# Design review: a nanobody on the strand and tail of a heme-binding protein

## The starting design and how it sits

The target is a heme-binding protein from Alcaligenaceae, possibly one domain of a longer chain. The binder is a nanobody of 115 residues. All structures here are modelled, and each edit's effect comes from comparing the interface scores a structure predictor gives, so nothing below has been measured in a laboratory.

Target sequence: MKHNLFHIASLHQAIETVINEVKNDGLPPITVAIVDKEGNLVYFYKMDATPSRTINISISKAYTSVKMLSSTKDFNTRLHNERVTIIDFQDLKLTSIAGGIPIRIDDALVGGIGISGRKPDDDHKVAERILEEMIRCAANN

Starting binder sequence: QVQLQESGGGLVQPGGSLRLSCAASGSDFGSSNRGWYRQPPGKQREWVATIDSDGKLEYADSVKGRFAISRDNAKNTVYLQMNDLKPEDTAVYYCNALKKSRISWGQGTQVTVSS

In silico complex, binder last:
Amino acid sequence: MKHNLFHIASLHQAIETVINEVKNDGLPPITVAIVDKEGNLVYFYKMDATPSRTINISISKAYTSVKMLSSTKDFNTRLHNERVTIIDFQDLKLTSIAGGIPIRIDDALVGGIGISGRKPDDDHKVAERILEEMIRCAANN
Amino acid sequence: QVQLQESGGGLVQPGGSLRLSCAASGSDFGSSNRGWYRQPPGKQREWVATIDSDGKLEYADSVKGRFAISRDNAKNTVYLQMNDLKPEDTAVYYCNALKKSRISWGQGTQVTVSS
């Protein structure tokens, strides 16, 4: 089975479905960033009224998840457990704010998702919901 | 490293029933989301049903009331009970598992609904 989560029509449909849920759940609007396995941006969606600061934050969360091969939530835990700071990694694009998740299919890294606009743990949950919907909408062939 | 194996497919007459199984081996997936998908001949894969880690069930409109997804965490197995089968249910059925942004797919089992 071929796994093209980044077929743009299917990806856009998945994001629209989740954005409609987000509009109706009573929590703040969000910004969505999706990157490929090298950390390059492949999809971006900023809801109206979401603050401009969420642009770079969402992109950084998606990027970090791919570069560190972990959620930004788990990366935050790692920094605390190892008693190092994010500056020690020598990459100014990294963030340790929850809301970024990597995507792996059958152990292969595919890309990453970054969400900003809510509390970090809520951003993380939205990222997970987006991945679920991306899998549903992905073209097969 | 999770491996998923579907079983229970076969040939069945319209109106009949089948129960598909999806056994997981390797890593623990007890808190994973599990799903069933199908690919009809010559068509794109389509979603069928999902059971999330909390036990919430969701179904595609085309199968509601006829199909039931369930899980047995002790056996790391997810089931799809398919009742009142129709020719349009003919497809290769795949299961998947999603945990912490990792997706694993099974190899598929053929279901053919024909006279």

Both chains are numbered sequentially from their first residue, so binder numbers do not follow a standard antibody scheme.

In the model, the binder's CDR3 lies along the target strand running from Ile101 to Ile105. Binder Ser101 and Ile103 form backbone pairs with target Arg104, and Ile103 also pairs with Asp106. Binder Leu98 and Ile103 pack against the target helix bearing Leu131 and Ile135. In CDR2, binder Glu58 forms a salt bridge with target Arg136, and in CDR1, binder Asn33 hydrogen-bonds to target Glu132.

The framework takes a large share too. Binder Tyr37, Arg45, Trp47, Tyr94 and Trp105 cover the target's first residues, the end of its helix and its C-terminal tail. This starting design is the first template.

## CDR3 along the target's 101–106 strand

The first candidate carries four CDR3 edits: Leu98 to Ile, Ser101 to Asp, Arg102 to Pro and Ser104 to Ile. Together they are expected to hurt badly, and the template stays. In the template, Leu98 packs on target Leu131, Glu132 and Ile135, while Ser101 pairs with the strand and touches Ile101. The model cannot place the edited loop with confidence, so its new contacts cannot be read. Proline's rigidity may disturb a loop that relies on backbone pairing, but the four edits cannot be separated.

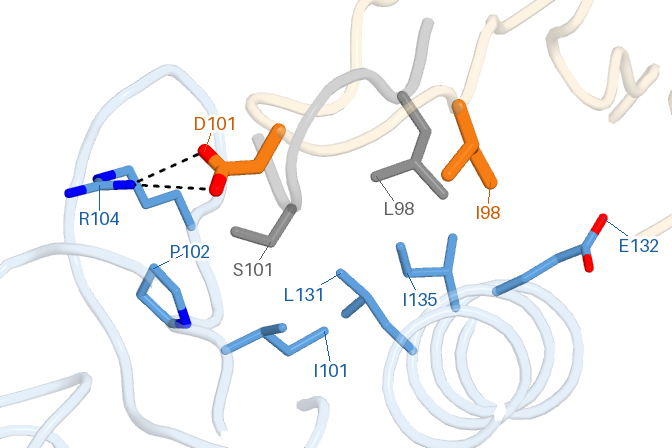
Close-up of Leu98 to Ile and Ser101 to Asp, with old side chains gray, new ones orange and target residues, including Ile101, Arg104 and Leu131, in blue. Throughout, dashed lines are the polar contacts of just the one model drawn; the discussion ignores those that don't recur across predictions.

The next candidate makes one edit, Arg102 to Tyr. Predicted affinity is lower, so the edit is not kept. The arginine packs on target Arg104 despite their matching charges. The tyrosine packs on Arg104, Asp106 and Asp107 and hydrogen-bonds to Asp107, so it gains contacts without gaining in the prediction. One plausible reason is the loss of a positive charge beside two acidic aspartates.

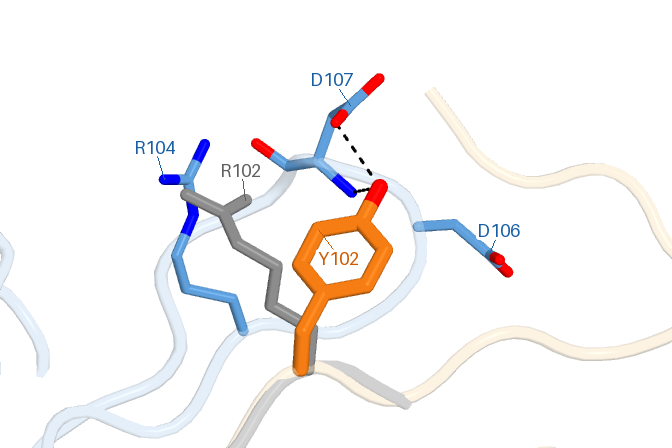
Close-up of Arg102 to Tyr, with target Arg104, Asp106 and Asp107.

Ile103 to Val is then tried alone on the same template. Predicted affinity is essentially unchanged, and the template keeps its isoleucine. Valine retains the backbone pairing with target Arg104 and Asp106 and still packs on Ile105 and Ile135, but it no longer reaches Leu131. Trimming one nonpolar side chain to a slightly smaller one seems to matter little here.

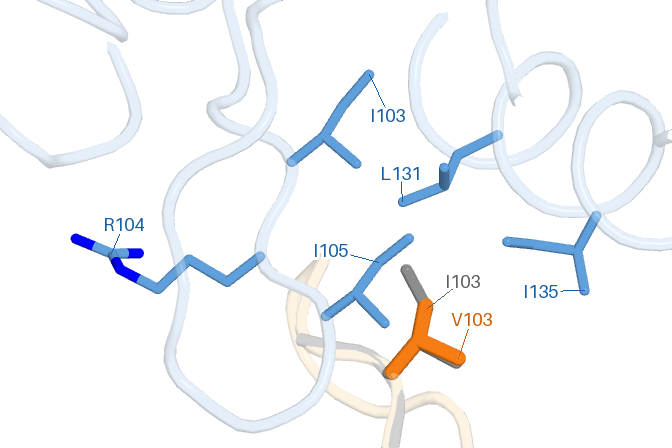
Close-up of Ile103 to Val, with target Arg104, Ile105, Leu131 and Ile135.

Another candidate combines Ser101 to Thr, Arg102 to Lys, Ile103 to Leu and Ser104 to Gly. Predicted affinity is far lower, and the template stands. Three of these swaps keep the general character of the side chain, yet the loop loses its confident placement against the strand. Glycine makes a backbone more flexible, which could contribute, but nothing here isolates it from its companions.

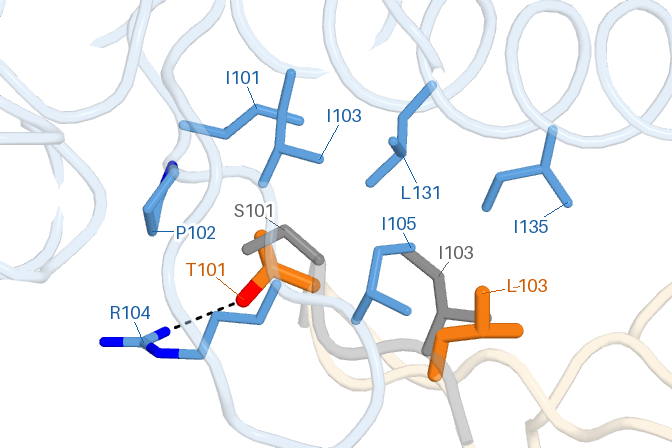
Close-up of Ser101 to Thr and Ile103 to Leu, with target Ile101, Arg104, Leu131 and Ile135.

Position 103 returns with Ile103 to Ser. This edit is expected to help, and the serine design becomes the new template. Serine preserves the backbone pairing with target Arg104 and Asp106 and still touches Ile135, but it gives up the packing on Ile105 and Leu131. Nearby, binder Ser101 now packs on Pro102, and Arg102 hydrogen-bonds to the backbone of Asp106. A small polar side chain may simply suit this spot better than a nonpolar one, though the contact list alone would not have predicted the gain.

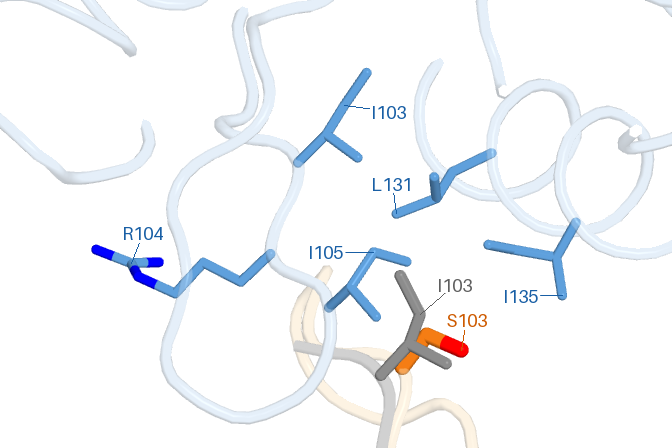
Close-up of Ile103 to Ser, with target Arg104, Ile105, Leu131 and Ile135.

## CDR1 and CDR2 alongside position 103

A wider candidate edits three loops: Gly30 to Ser in CDR1, Asp52 to Asn and Glu58 to Lys in CDR2, and Ser103 to Ile in CDR3. The set is expected to hurt, so none of it is carried forward. Isoleucine recovers its packing on target Ile105 and Leu131. Across the interface, however, Glu58 had bridged to target Arg136, whereas lysine loses that bridge and sits near Arg129, another positive charge. That repulsion is a likely contributor, but the shares of the four edits remain unknown.

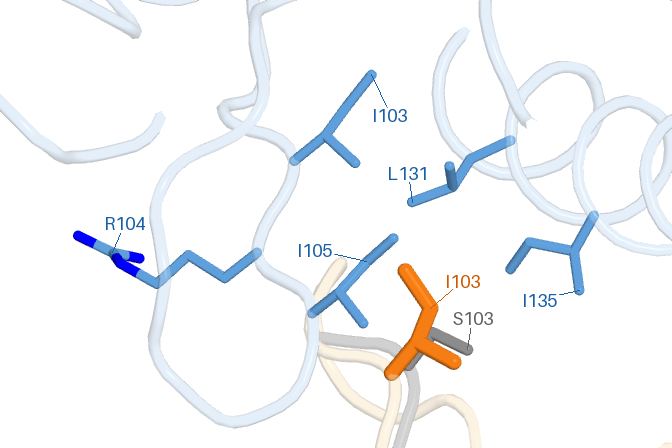
Close-up of Ser103 to Ile, with target Arg104, Ile105, Leu131 and Ile135.

## CDR3 position 101, facing Ser71 and His124

The next candidate changes Ser101 to Tyr. Predicted affinity is higher, and the tyrosine joins the template. Serine touched only target Ile101 and Pro102 and hydrogen-bonded to the backbone of Pro102. Tyrosine gives up that bond but keeps the backbone pairing with Arg104, packs on Ser71, Ile101, Pro102, His124 and Glu128, and hydrogen-bonds to His124. Elsewhere in the loop, binder Lys100 now forms a salt bridge with target Asp74. The likely advantage is a large aromatic side chain that can also hydrogen-bond.

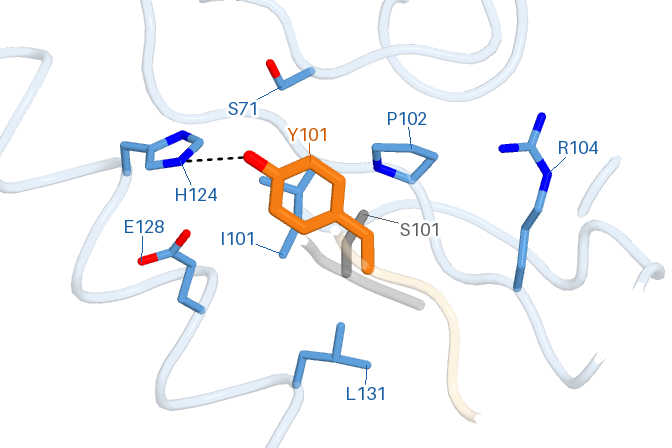
Close-up of Ser101 to Tyr, with target Ser71, Ile101, Pro102, His124 and Glu128.

## CDR1 position 33, opposite Glu132

In CDR1, Asn33 to Ile is tested by itself. It makes no real difference to the prediction, and the template keeps asparagine. Asn33 hydrogen-bonds to target Glu132, while isoleucine merely packs against the same residue. The nonpolar contact may roughly offset the lost hydrogen bond.

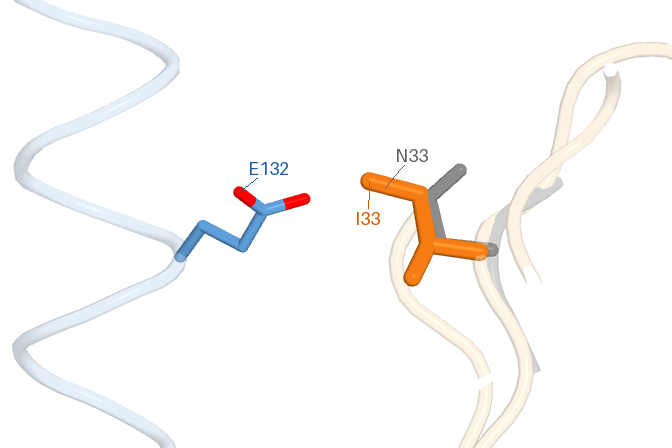
Close-up of Asn33 to Ile, with target Glu132.

## Combined edits around the CDR3 tip

This candidate brings together Asn96 to Tyr, Tyr101 to Ser, Arg102 to Gln and Ser104 to Gly. It is expected to hurt severely, and the template is retained. In that template, Tyr101 fills the space by target His124, and Arg102 forms a salt bridge with Asp107. Glutamine has no charge with which to replace that bridge, a reasonable partial explanation. The new loop is not placed reliably, so the damage cannot be divided among the edits.

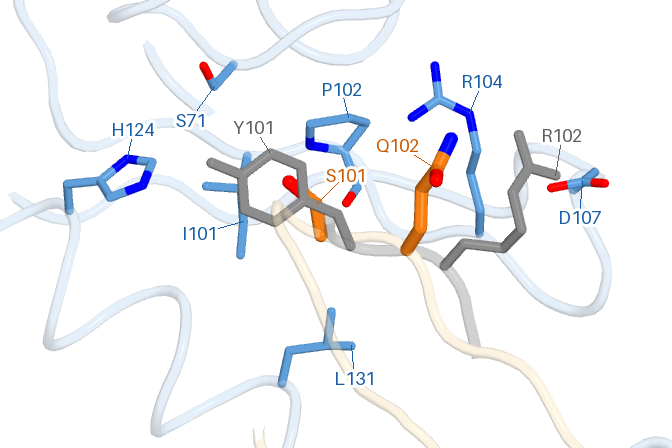
Close-up of Tyr101 to Ser and Arg102 to Gln, with target Ser71, Arg104, Asp107 and His124.

A further combination has Asn33 to Val, Glu58 to Lys, Tyr101 to Lys and Arg102 to Tyr. Predicted affinity is again far lower, and the template does not move. The edits touch the hydrogen bond to target Glu132, the salt bridge with Arg136, the tyrosine contacts near His124 and the arginine's bridge to Asp107. Lysine at 58 would place a positive charge where Arg136 needs a negative partner, but the model offers no dependable pose to confirm this, and no single edit can be blamed.

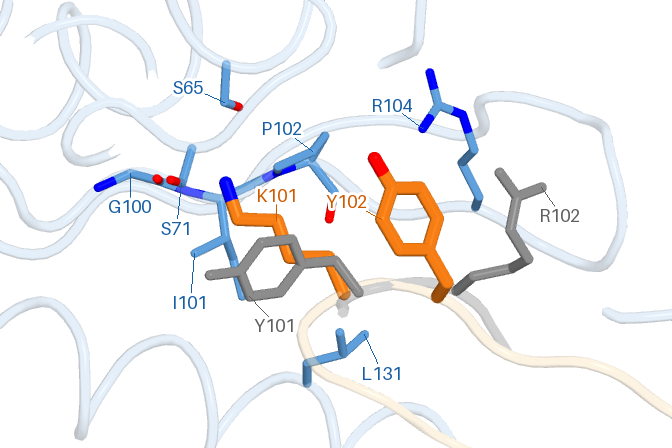
Close-up of Tyr101 to Lys and Arg102 to Tyr, laid onto the earlier design's pose, with target Ser71, Ile101, Pro102 and Arg104.

## Position 103 and its neighbours

Ser103 to Ile is now made alone, with Tyr101 in place. This edit is expected to hurt, so serine stays in the template. Isoleucine keeps the backbone pairing with target Arg104 and Asp106 and adds packing on Ile105, but the framework shifts on the target's tail: binder Tyr37 moves from Arg136 to Ala139, and Lys43 loses its backbone hydrogen bond to Asn140. The result again suggests that a polar side chain suits position 103, even though isoleucine makes more local contact.

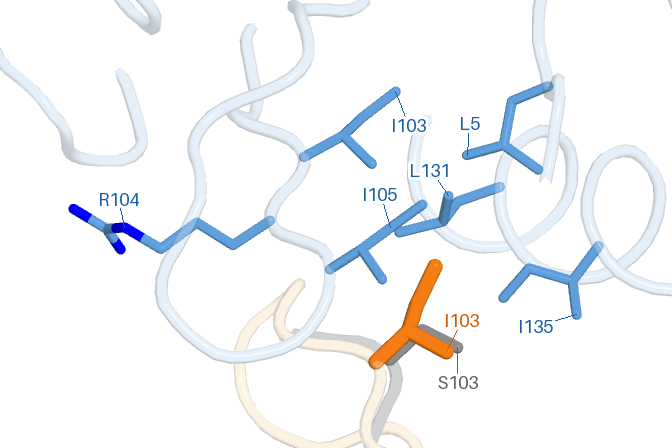
Close-up of Ser103 to Ile, with target Arg104, Ile105, Leu131 and Ile135.

The same isoleucine appears in a candidate with Gly30 to Ser, Tyr101 to Gly, Arg102 to Tyr and Ser103 to Ile. Predicted affinity drops a long way, and the template holds. Here the new contacts can be read. Glycine at 101 keeps only the backbone pairing with target Arg104, and everything the tyrosine side chain touched is gone. Tyr102 packs on and hydrogen-bonds to Arg104 but loses the arginine's links to Asp106 and Asp107. Having no side chain at 101 is probably costly, though the edits act together.

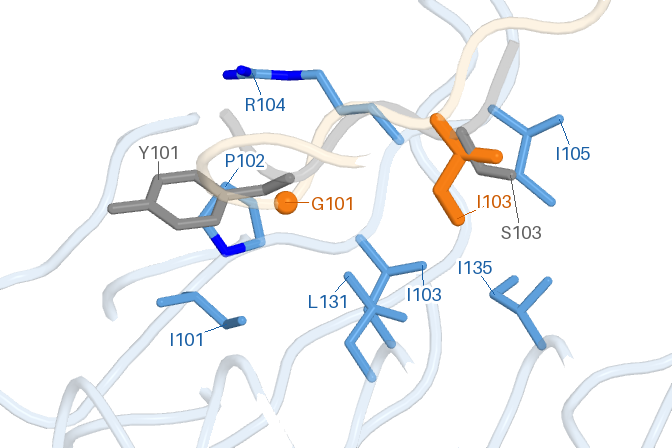
Close-up of Tyr101 to Gly and Ser103 to Ile, with target Ile101, Pro102, Arg104, Ile105 and Leu131.

The next set is Thr50 to Arg, Leu98 to Lys, Tyr101 to Asn and Arg102 to Glu. It is expected to be strongly harmful, and the template is unchanged. In the template, Leu98 packs on target Leu131 and Glu132, while Arg102 bridges to Asp107. Glutamate at 102 would bring a negative charge towards Asp106 and Asp107, a plausible source of repulsion. With the edited loop poorly defined in the model, the contribution of each edit stays open.

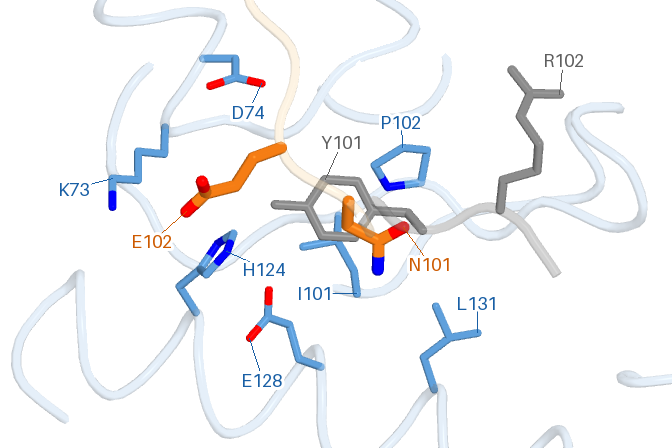
Close-up of Tyr101 to Asn and Arg102 to Glu, with target Asp74, Pro102, His124, Glu128 and Leu131.

## The base of CDR3 at position 96

Asn96 to Arg is a single edit at the root of the loop. Predicted affinity is far lower, and asparagine remains in the template. Asn96 makes only marginal contact with target Ile135, so no major interaction is being removed. Arginine is much larger and charged, and may not fit so close to a nonpolar residue. The model gives no trustworthy position for it, so this remains a guess.

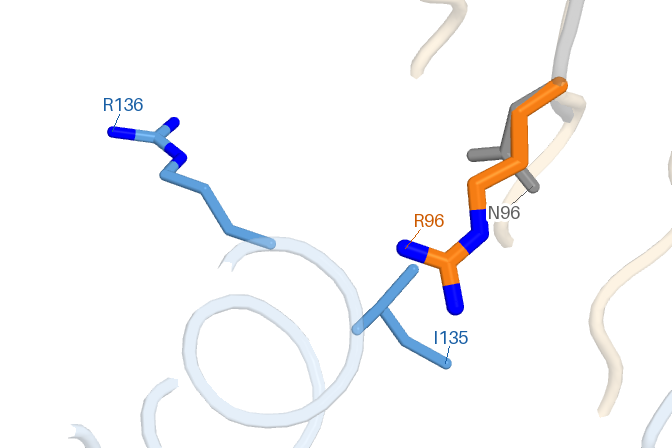
Close-up of Asn96 to Arg, laid onto the earlier design's pose, with target Ile135 and Arg136.

## Single edits at position 101

Tyr101 to Leu tests a nonpolar side chain where the tyrosine sits. It is expected to hurt badly, and the tyrosine stays. Leucine could still offer a greasy surface to target Ile101 and Pro102, but it has no aromatic ring and cannot hydrogen-bond to His124 through its side chain. That loss fits the prediction, although the leucine itself is not confidently placed.

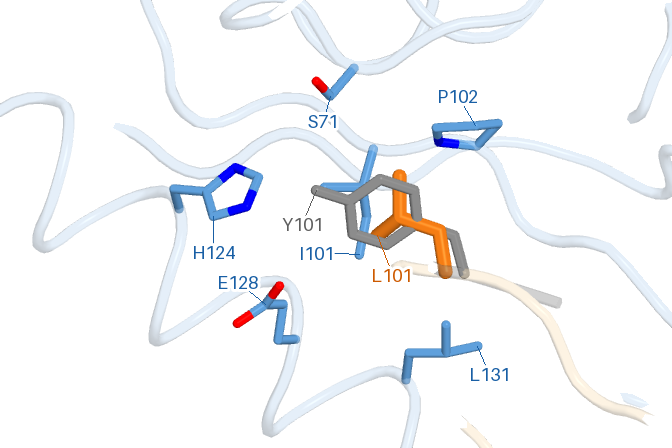
Close-up of Tyr101 to Leu, with target Ser71, Ile101, Pro102, His124 and Glu128.

Tyr101 to Arg puts a long, charged side chain at the same position. Predicted affinity is far lower here as well, and the template is kept. Arginine can hydrogen-bond and lies in a region that includes target Glu128, yet the model finds no secure placement for it. Size and polarity alone do not seem to replace the tyrosine's aromatic ring.

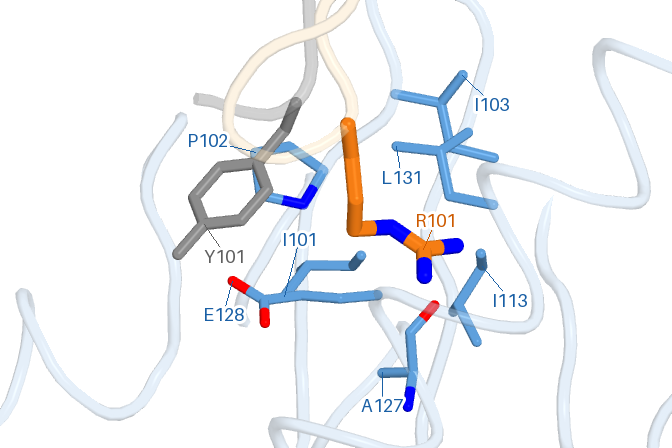
Close-up of Tyr101 to Arg, laid onto the earlier design's pose, with target Ile101, Pro102, Glu128 and Leu131.

## CDR1 and CDR2 at the edge of the interface

This candidate combines Gly30 to Ser and Ser32 to Ala in CDR1 with Asp52 to Asn and Asp54 to Ala in CDR2. Predicted affinity is higher, and all four edits enter the template. None of these positions has a steady contact with the target, before or after. Some framework contacts even disappear, including the hydrogen bond from binder Gln1 to target Asp107. The contacts therefore do not explain the gain, and it belongs to the group rather than to any one edit.

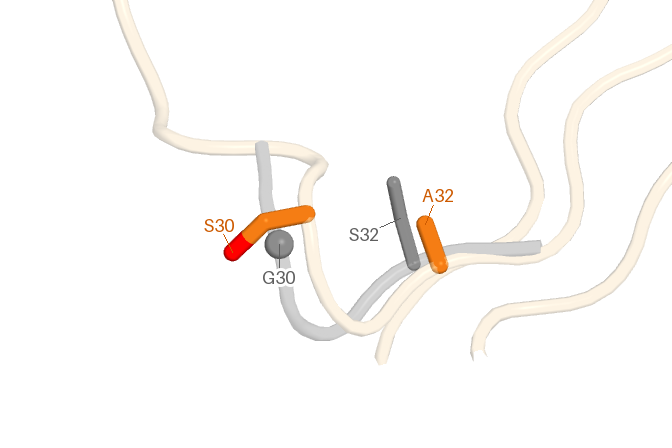
Close-up of Gly30 to Ser and Ser32 to Ala, with no target residue close enough to be drawn.

## Position 33 and the framework behind it

Asn33 to Thr returns to the residue facing target Glu132. The edit is expected to hurt, and asparagine is retained. Threonine still hydrogen-bonds to Glu132, so the local contact does not account for the drop. Farther away, binder Tyr37 loses its packing on Ile135, and Gln44 and Arg45 each lose a hydrogen bond to Asn140. Those framework losses may be part of the answer.

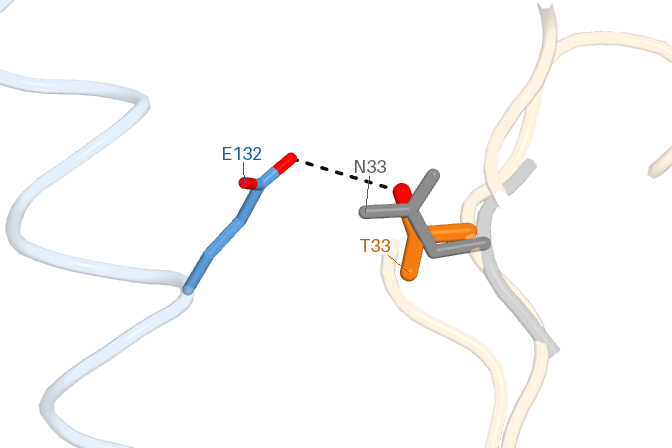
Close-up of Asn33 to Thr, with target Glu132.

## The design as a whole

The best design is the template holding Ser103, Tyr101 and the four-edit group Ser30, Ala32, Asn52 and Ala54. Its predicted affinity is far higher than that of the starting design, and its interface is modelled with confidence.

Best binder sequence: QVQLQESGGGLVQPGGSLRLSCAASGSDFSSANRGWYRQPPGKQREWVATINSAGKLEYADSVKGRFAISRDNAKNTVYLQMNDLKPEDTAVYYCNALKKYRSSWGQGTQVTVSS

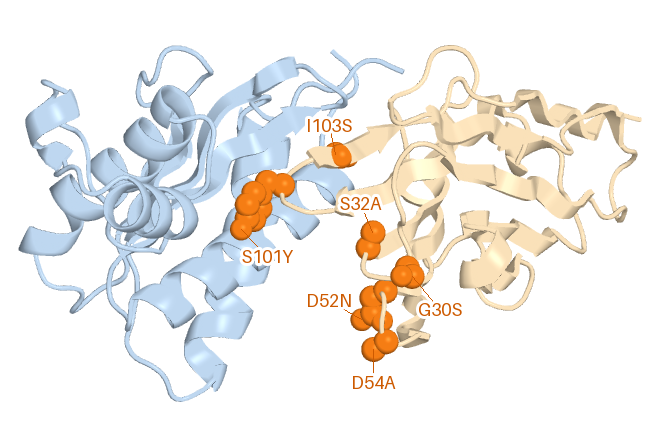
The whole final complex, with the target pale blue, the binder pale orange and the side chains that differ from the start shown as orange spheres.

## What this target wants from a binder

The predictions favor a CDR3 that pairs through its backbone with target Arg104 and Asp106, with the right side chains around that pairing. Position 101 matters most clearly. Tyrosine, aromatic and able to hydrogen-bond, is preferred beside Ser71, Ile101, Pro102 and His124. Serine was weaker in the starting design's prediction, and leucine and arginine are each predicted to be far worse on their own. Lysine, asparagine and glycine appear only in losing combinations.

At position 103, the predictions favor small, polar serine. Isoleucine is worse when tested alone, and valine is no better than isoleucine, so added nonpolar contact is a poor guide here. At 102, arginine suits the acidic pair Asp106 and Asp107. Tyrosine was worse alone in the starting design, while the other replacements were tested only in groups. Asn96 is best left alone, since arginine there is predicted to be very damaging.

Leu98 offers a nonpolar surface to Leu131, and Glu58 offers a negative charge to Arg136. Both are sensible to keep, though their replacements were never isolated. At position 33, asparagine is a safe choice: isoleucine is predicted to be equivalent, but threonine worse, so a hydrogen bond to Glu132 is not enough by itself.

The framework contacts with the target's first residues and its tail from Ala138 to Asn141 deserve protection, because edits elsewhere can shift them. The edits at 30, 32, 52 and 54 are favored as a set, for reasons the contacts do not show. Above all, the predictions advise against changing several CDR3 contact residues at once: every such combination here is expected to lose badly, and few of them reveal why.